# Residue replacements in a minibinder against the molybdopterin synthase sulfur carrier subunit

Target, the amniote molybdopterin synthase sulfur carrier subunit: MVPRCQIDVLYFAKSAEIAGVRSETISVPQEIKASELWKELEMLHPGLADVRNQVIFAVRQEYVELGDQQLLLQPGDEVAIIPPISGG

Starting minibinder, 71 residues: SSPLERRRRLGRKMLRHLRVQAREYVREYEARGESPVERLLEEMREVFEDFDPEIRAELDAEIDEFAEELR

Folding the sequences together gives this model.
């Protein structure tokens, strides 16, 4: 059983519109793949699935690839969900 | 560092990344004879609209400077 910790998730622009909040605190496994963290966010906010392949993750201001990258989270870590710009 | 300073640092990192994206899109669109600059700037400002007012003002000023580089 992997220990869980509380992290702060920050949403911006379109991702905040989809989530309906600018930020929230969630409990997740302390060791978790980036893709698995994204799936937990999709379960909380199903509309995020629409932007899954477009967003950028940042953990403690460091960008993280959505995939099999293993994250080691600490309580109070900030995770930012940044939609890309497109120019139209 | 303070919560405000951490948020300021995050905003600056985000803007740096968005500037790289914007330059790539400007090159692609201009190669096709289009001008996306104002749409890209609007999208960039929207990213930061919910930041603390003083941080948002700082980021908007940086976006204004960036806009002059694109035009």
């Amino acid at each position: 059983m992997v220990p869980r910790c509380q992290i702060d998730v920050l949403y911006f622009a379109k991702s905040a519109e989809i989530a309906g909040v600018r930020s929230e605190t969630i409990s997740v496994p302390q060791e978790i793949k980036a893709s698995e963290l994204w799936k937990e966010l999709e379960m909380l906010h199903p509309g995020l699935a629409d932007v899954r392949n477009q967003v950028i993750f940042a953990v403690r201001q460091e960008y993280v690839e959505l995939g099999d990258q293993q994250l080691l989270l600490q309580p109070g870590d900030e995770v930012a969900i940044i939609p890309p710009i497109s120019g139209g | 560092s303070s919560p405000l300073e951490r948020r300021r640092r995050l905003g600056r990192k985000m803007l740096r990344h968005l500037r790289v994206q914007a330059r790539e899109y400007v090159r692609e669109y201009e190669a096709r004879g289009e001008s996306p600059v104002e749409r890209l700037l609007e999208e960039m400002r929207e990213v930061f609209e919910d930041f603390d007012p003083e941080i948002r003002a700082e980021l908007d000023a940086e976006i204004d400077e960036f806009a002059e580089e694109l035009r």

The site on the target comprised strand residues L10, F12, I56, A58, E78, A80 and I82, loop residues A13, R22, Q61, E62 and Y63, and the C-terminal tail, P83, P84, I85, S86, G87 and G88. All structures and outcomes below were computed rather than measured, and real binding may differ. Each trial made one or two replacements in the best binder up to that point, called the parent sequence.

Trial 1. R9A, in helix 1, left predicted binding about the same and was not kept. The starting design had no reliable placement on the target, and A9 formed no consistent contact in the variant.

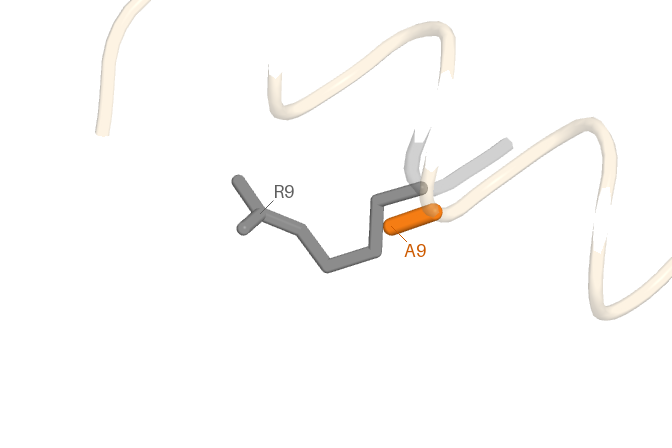
The R9A replacement, with the old side chain in gray and the new one in orange; target residues, blue in close-ups, are too distant to be drawn here. Here and below, any dashes link polar atoms that lie close in one sampled model; the text follows the consensus of the predictions, so the two can differ.

Trial 2. Q21M, also in helix 1, made no appreciable difference to the prediction, and the parent sequence stood. The binder could not be placed with confidence with either the polar amide or the nonpolar methionine, so there were no contacts to compare.

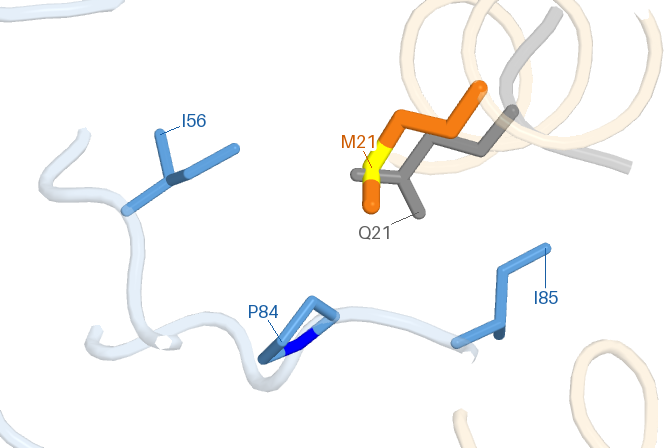
Binder replacement Q21M with target residues I56, P84 and I85.

Trial 3. K13L in helix 1 and E46R in helix 2 together gave a far better predicted binder, which became the parent sequence. The binder now took up a defined position, with its L13 lying against target Q61, E62 and Y63 and forming a backbone hydrogen bond to Y63. Binder R46 had no consistent partner. Leucine plausibly suited the aromatic surface of Y63 better than a charged lysine did, although the paired replacements could not be credited separately.

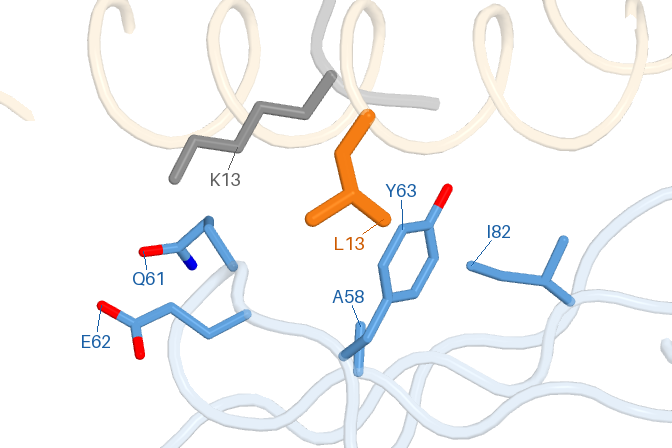
Binder replacement K13L with target residues A58, Q61, E62, Y63 and I82.

Trial 4. With F51Q, in a binder loop, the design was expected to be a weaker binder and was set aside. F51 had packed against target F12, whereas glutamine only grazed it. The loss of contact between two aromatic rings was the likely cost.

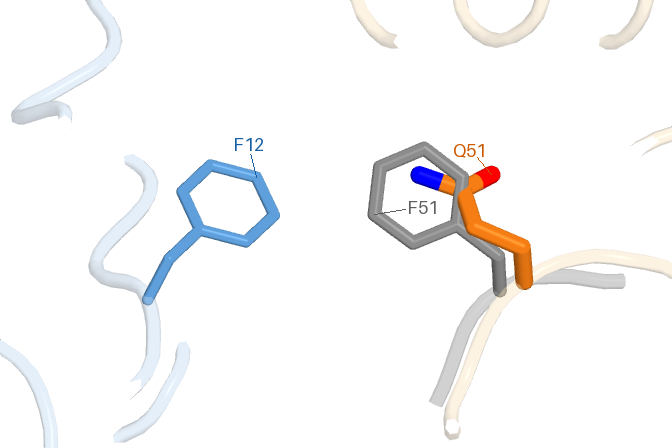
Binder replacement F51Q with target residue F12.

Trial 5. A22K, in helix 1, produced a far poorer predicted binder and was rejected. A22 had scarcely reached target I85, while lysine packed against that residue and hydrogen-bonded to its backbone. Binder V47 also gained contact with I85. However, binder Q21 and L40 lost their packing on I85, and binder E43 lost its hydrogen bond to the backbone of target S86. The long side chain may have displaced the tail from its other partners.

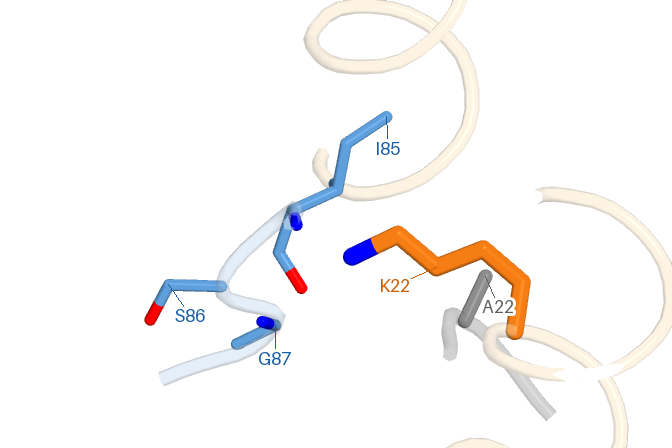
Binder replacement A22K with target residues I85, S86 and G87.

Trial 6. The L13D variant was expected to be a much weaker binder, so leucine stayed. L13 had rested against target Q61, E62 and Y63, but with aspartate the binder no longer had a reliable placement. A short, charged side chain probably covered this surface poorly and may have been repelled by E62. Binder R46 was still present and was thus insufficient to hold the complex in this variant.

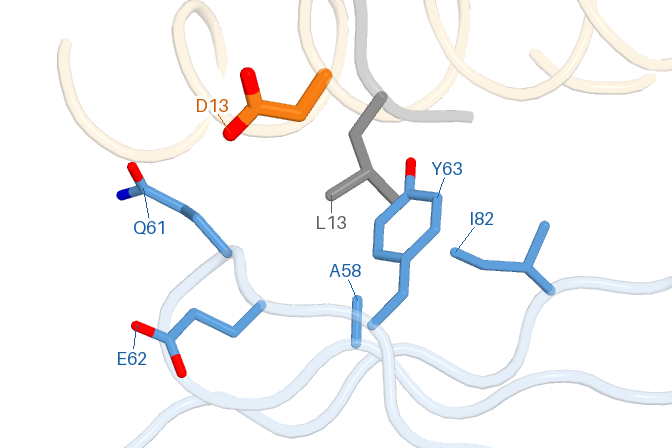
Binder replacement L13D with target residues A58, Q61, E62, Y63 and I82.

Trial 7. R39K in helix 2, combined with E49V in a loop, yielded a predicted binder on a par with the parent sequence, and neither was retained. Lysine packed against target G87, which arginine had only brushed. Binder position 49 made no lasting target contact as either glutamate or valine.

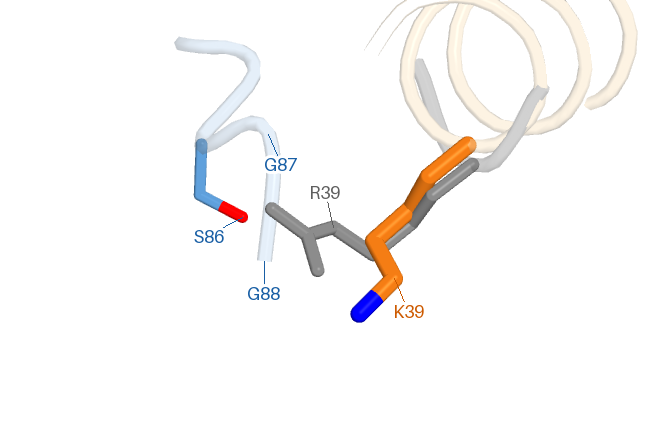
Binder replacement R39K with target residues S86, G87 and G88.

Trial 8. E49Q left the prediction essentially unchanged and was not adopted. Neither side chain engaged the target steadily, which suggested that the charge at this loop position mattered little.

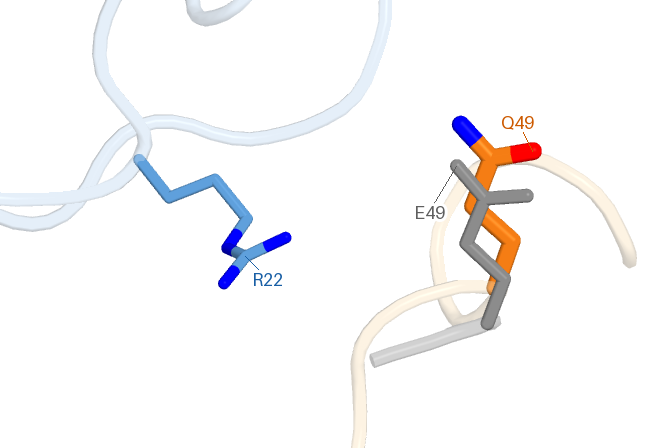
Binder replacement E49Q with target residue R22.

Trial 9. After V47I, in helix 2, the design was expected to bind about as well as before, and the parent sequence remained. Valine had made glancing contact with target F12 and A13. Isoleucine also reached target P83 and I85, but all of its contacts were marginal.

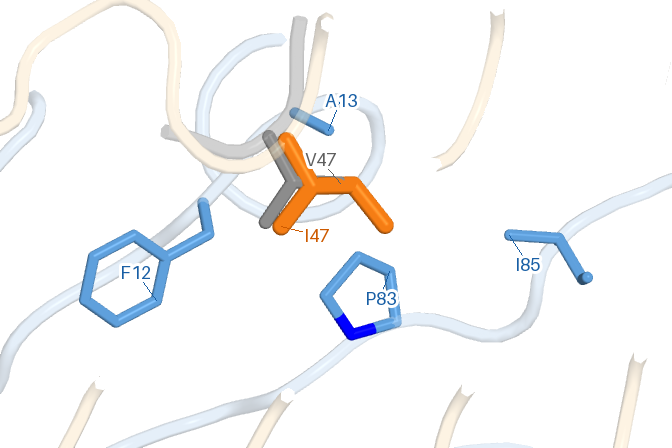
Binder replacement V47I with target residues F12, A13, P83 and I85.

Trial 10. E43T, in helix 2, gave a poorer predicted binder and was discarded. Glutamate had lain against target I85 and S86 and hydrogen-bonded to the S86 backbone. Threonine kept only the I85 contact, probably because it was too short to reach that backbone.

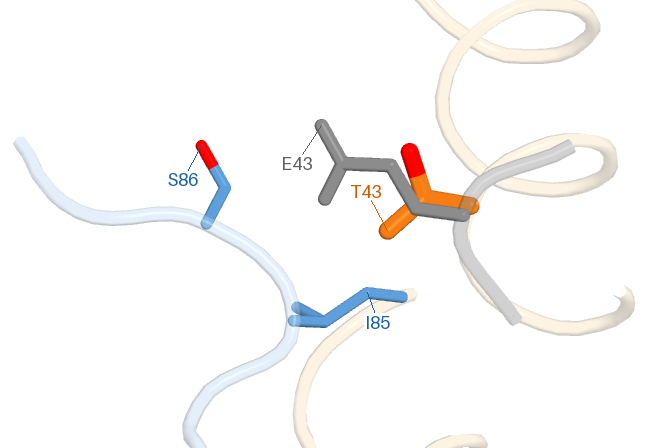
Binder replacement E43T with target residues I85 and S86.

Trial 11. The V47M variant was expected to be a stronger binder and became the parent sequence. Where valine had only skimmed target F12 and A13, methionine packed against A13 and P83. Its longer, flexible chain appeared to fill a space that the β-branched valine and isoleucine could not.

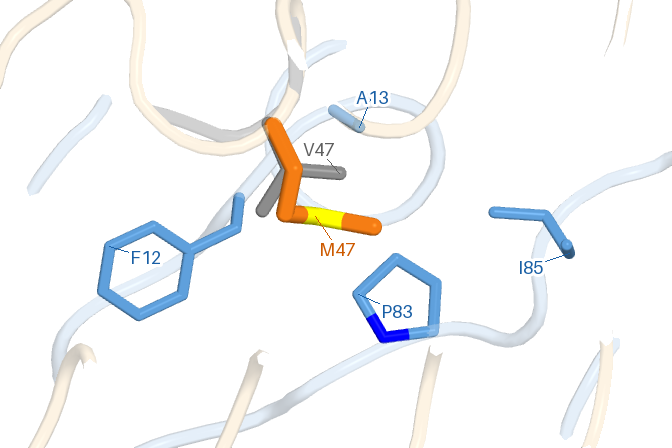
Binder replacement V47M with target residues F12, A13, P83 and I85.

Trial 12. E43M resulted in a poorer predicted binder and was not kept. Methionine preserved the packing on target I85 and S86 but lost the hydrogen bonds to S86. Binder Y25 also lost its packing on target G87, and binder R39 its hydrogen bond to the G87 backbone. Together with E43T, this suggested that the position needed both reach and a good hydrogen-bond acceptor.

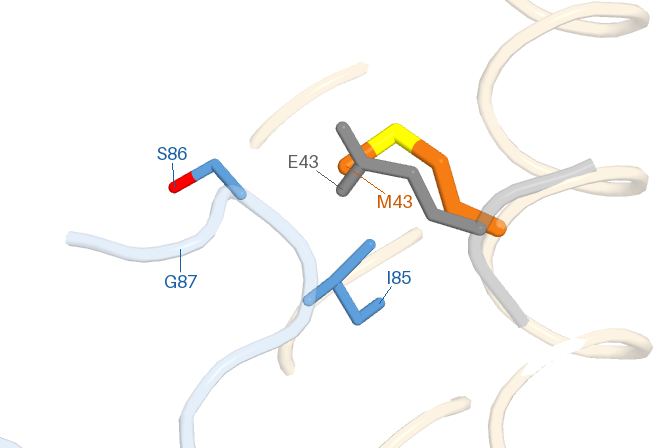
Binder replacement E43M with target residues I85, S86 and G87.

Trial 13. L18F, in helix 1, made a better predicted binder and was carried forward. Leucine had been in slight contact with target I85, whereas phenylalanine packed against both I82 and I85. Binder M44 also came to rest on I85. The larger ring presumably completed a hydrophobic cluster around the base of the tail.

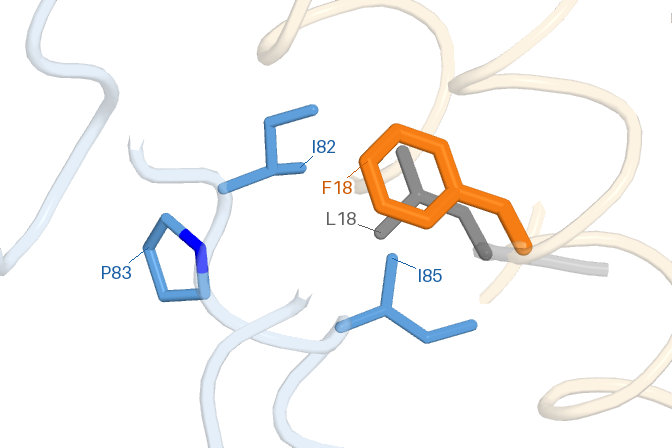
Binder replacement L18F with target residues I82, P83 and I85.

Trial 14. With M14V in helix 1 and M47W in helix 2, the design was expected to be a far weaker binder, and both were dropped. V14 still contacted target F12 and I82, and W47 added target F12 to the existing A13 contact, so the local contacts did not explain the result. Elsewhere, binder R7 gained packing on target L10 and E78, and binder L10 moved from target F12 to A58. Binder R6 lost its salt bridge with target E78, and binder Y25 its hydrogen bond to the target I85 backbone. The binder seemed to have shifted, but neither replacement could be singled out as the cause.

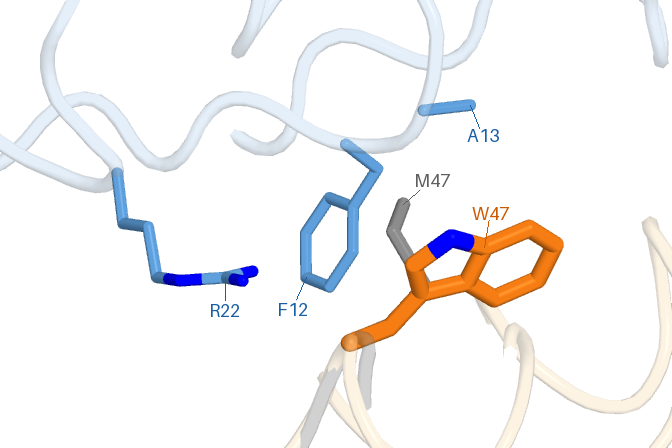
Binder replacement M47W with target residues F12, A13 and R22, the old binder superimposed on the new pose.

Trial 15. Y25L, in helix 1, gave a better predicted binder, which was adopted as the parent sequence. Tyrosine had packed along target I85, S86 and G87 and hydrogen-bonded to the backbones of I85 and S86. Leucine kept only the packing on I85 and S86. However, binder Y29 now bonded to the S86 backbone and lay against G87, and binder R9 gained a hydrogen bond to target Q61. Binder R39 lost contact with target G88, and binder E43 lost packing and a hydrogen bond with S86 while still bonding to its backbone. The smaller side chain may have let the tail settle against Y29.

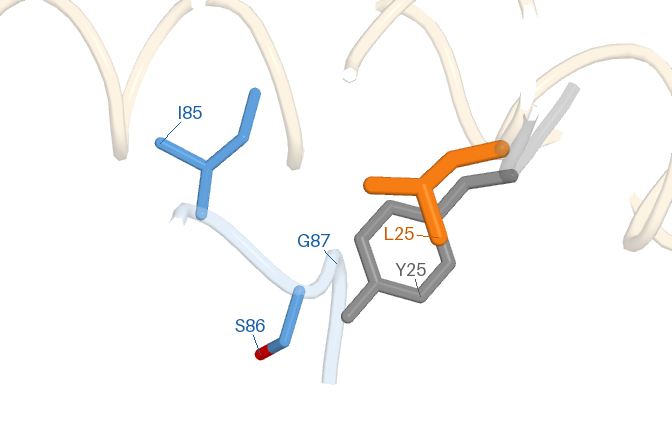
Binder replacement Y25L with target residues I85, S86 and G87.

Trial 16. R7T and R9Y, both in helix 1, produced a far poorer predicted binder and were rejected. R7 had formed a salt bridge with target E78, while threonine found no stable partner. Y9 kept the packing on target Q61 but lacked the hydrogen bond made by R9. Binder L13 also lost contact with target E62, although binder L40 gained contact with target I85. The lost polar interactions probably contributed, but the share of each replacement was unresolved.

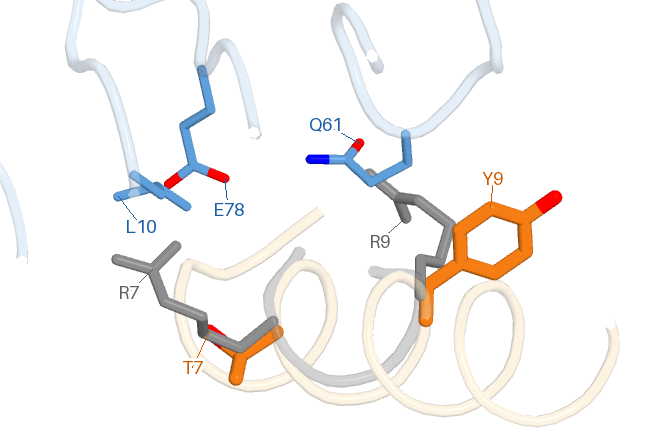
Binder replacements R7T and R9Y with target residues L10, Q61 and E78.

The best design overall came from trial 15 and carried K13L, L18F, Y25L, E46R and V47M. It was a far better predicted binder than the starting design, and its interface was modelled with confidence.

Final sequence: SSPLERRRRLGRLMLRHFRVQARELVREYEARGESPVERLLEEMRRMFEDFDPEIRAELDAEIDEFAEELR

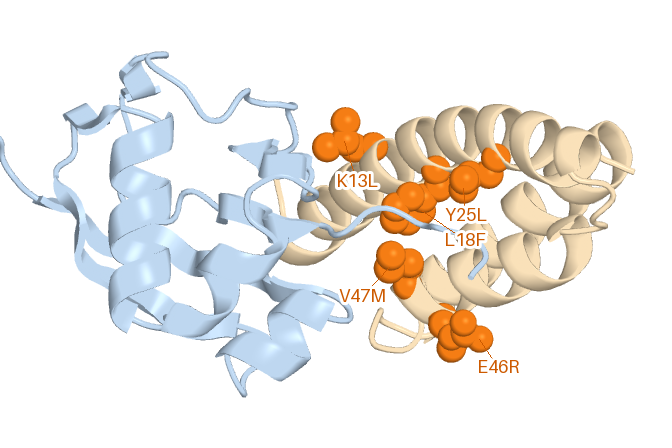
The final complex, with the target in pale blue, the binder in pale orange and the side chains that differ from the start as orange spheres.

The predictions favored a hydrophobic binder face covering the target's strands and the base of its tail. This meant leucine at binder position 13 against target Q61 and E62, phenylalanine at 18 against I82 and I85, leucine at 25 against I85 and S86, a flexible methionine at 47 against A13, and an aromatic ring at 51 against F12. Binder L10, M14, H17 and M44 completed this face but were not tested individually.

The favored design surrounded that face with polar contacts. Binder Q21, Y29, R39 and E43 hydrogen-bonded to the backbone of the target's tail, with the clearest evidence for glutamate at 43. Binder R6 and R7 paired with target E78, binder R9 with target Q61, and binder D50 with target R22. Position 49 tolerated the changes tried. The predictions disfavored aspartate at 13, lysine in place of the small alanine at 22, threonine or methionine at 43, glutamine at 51, and the combinations M14V with M47W and R7T with R9Y.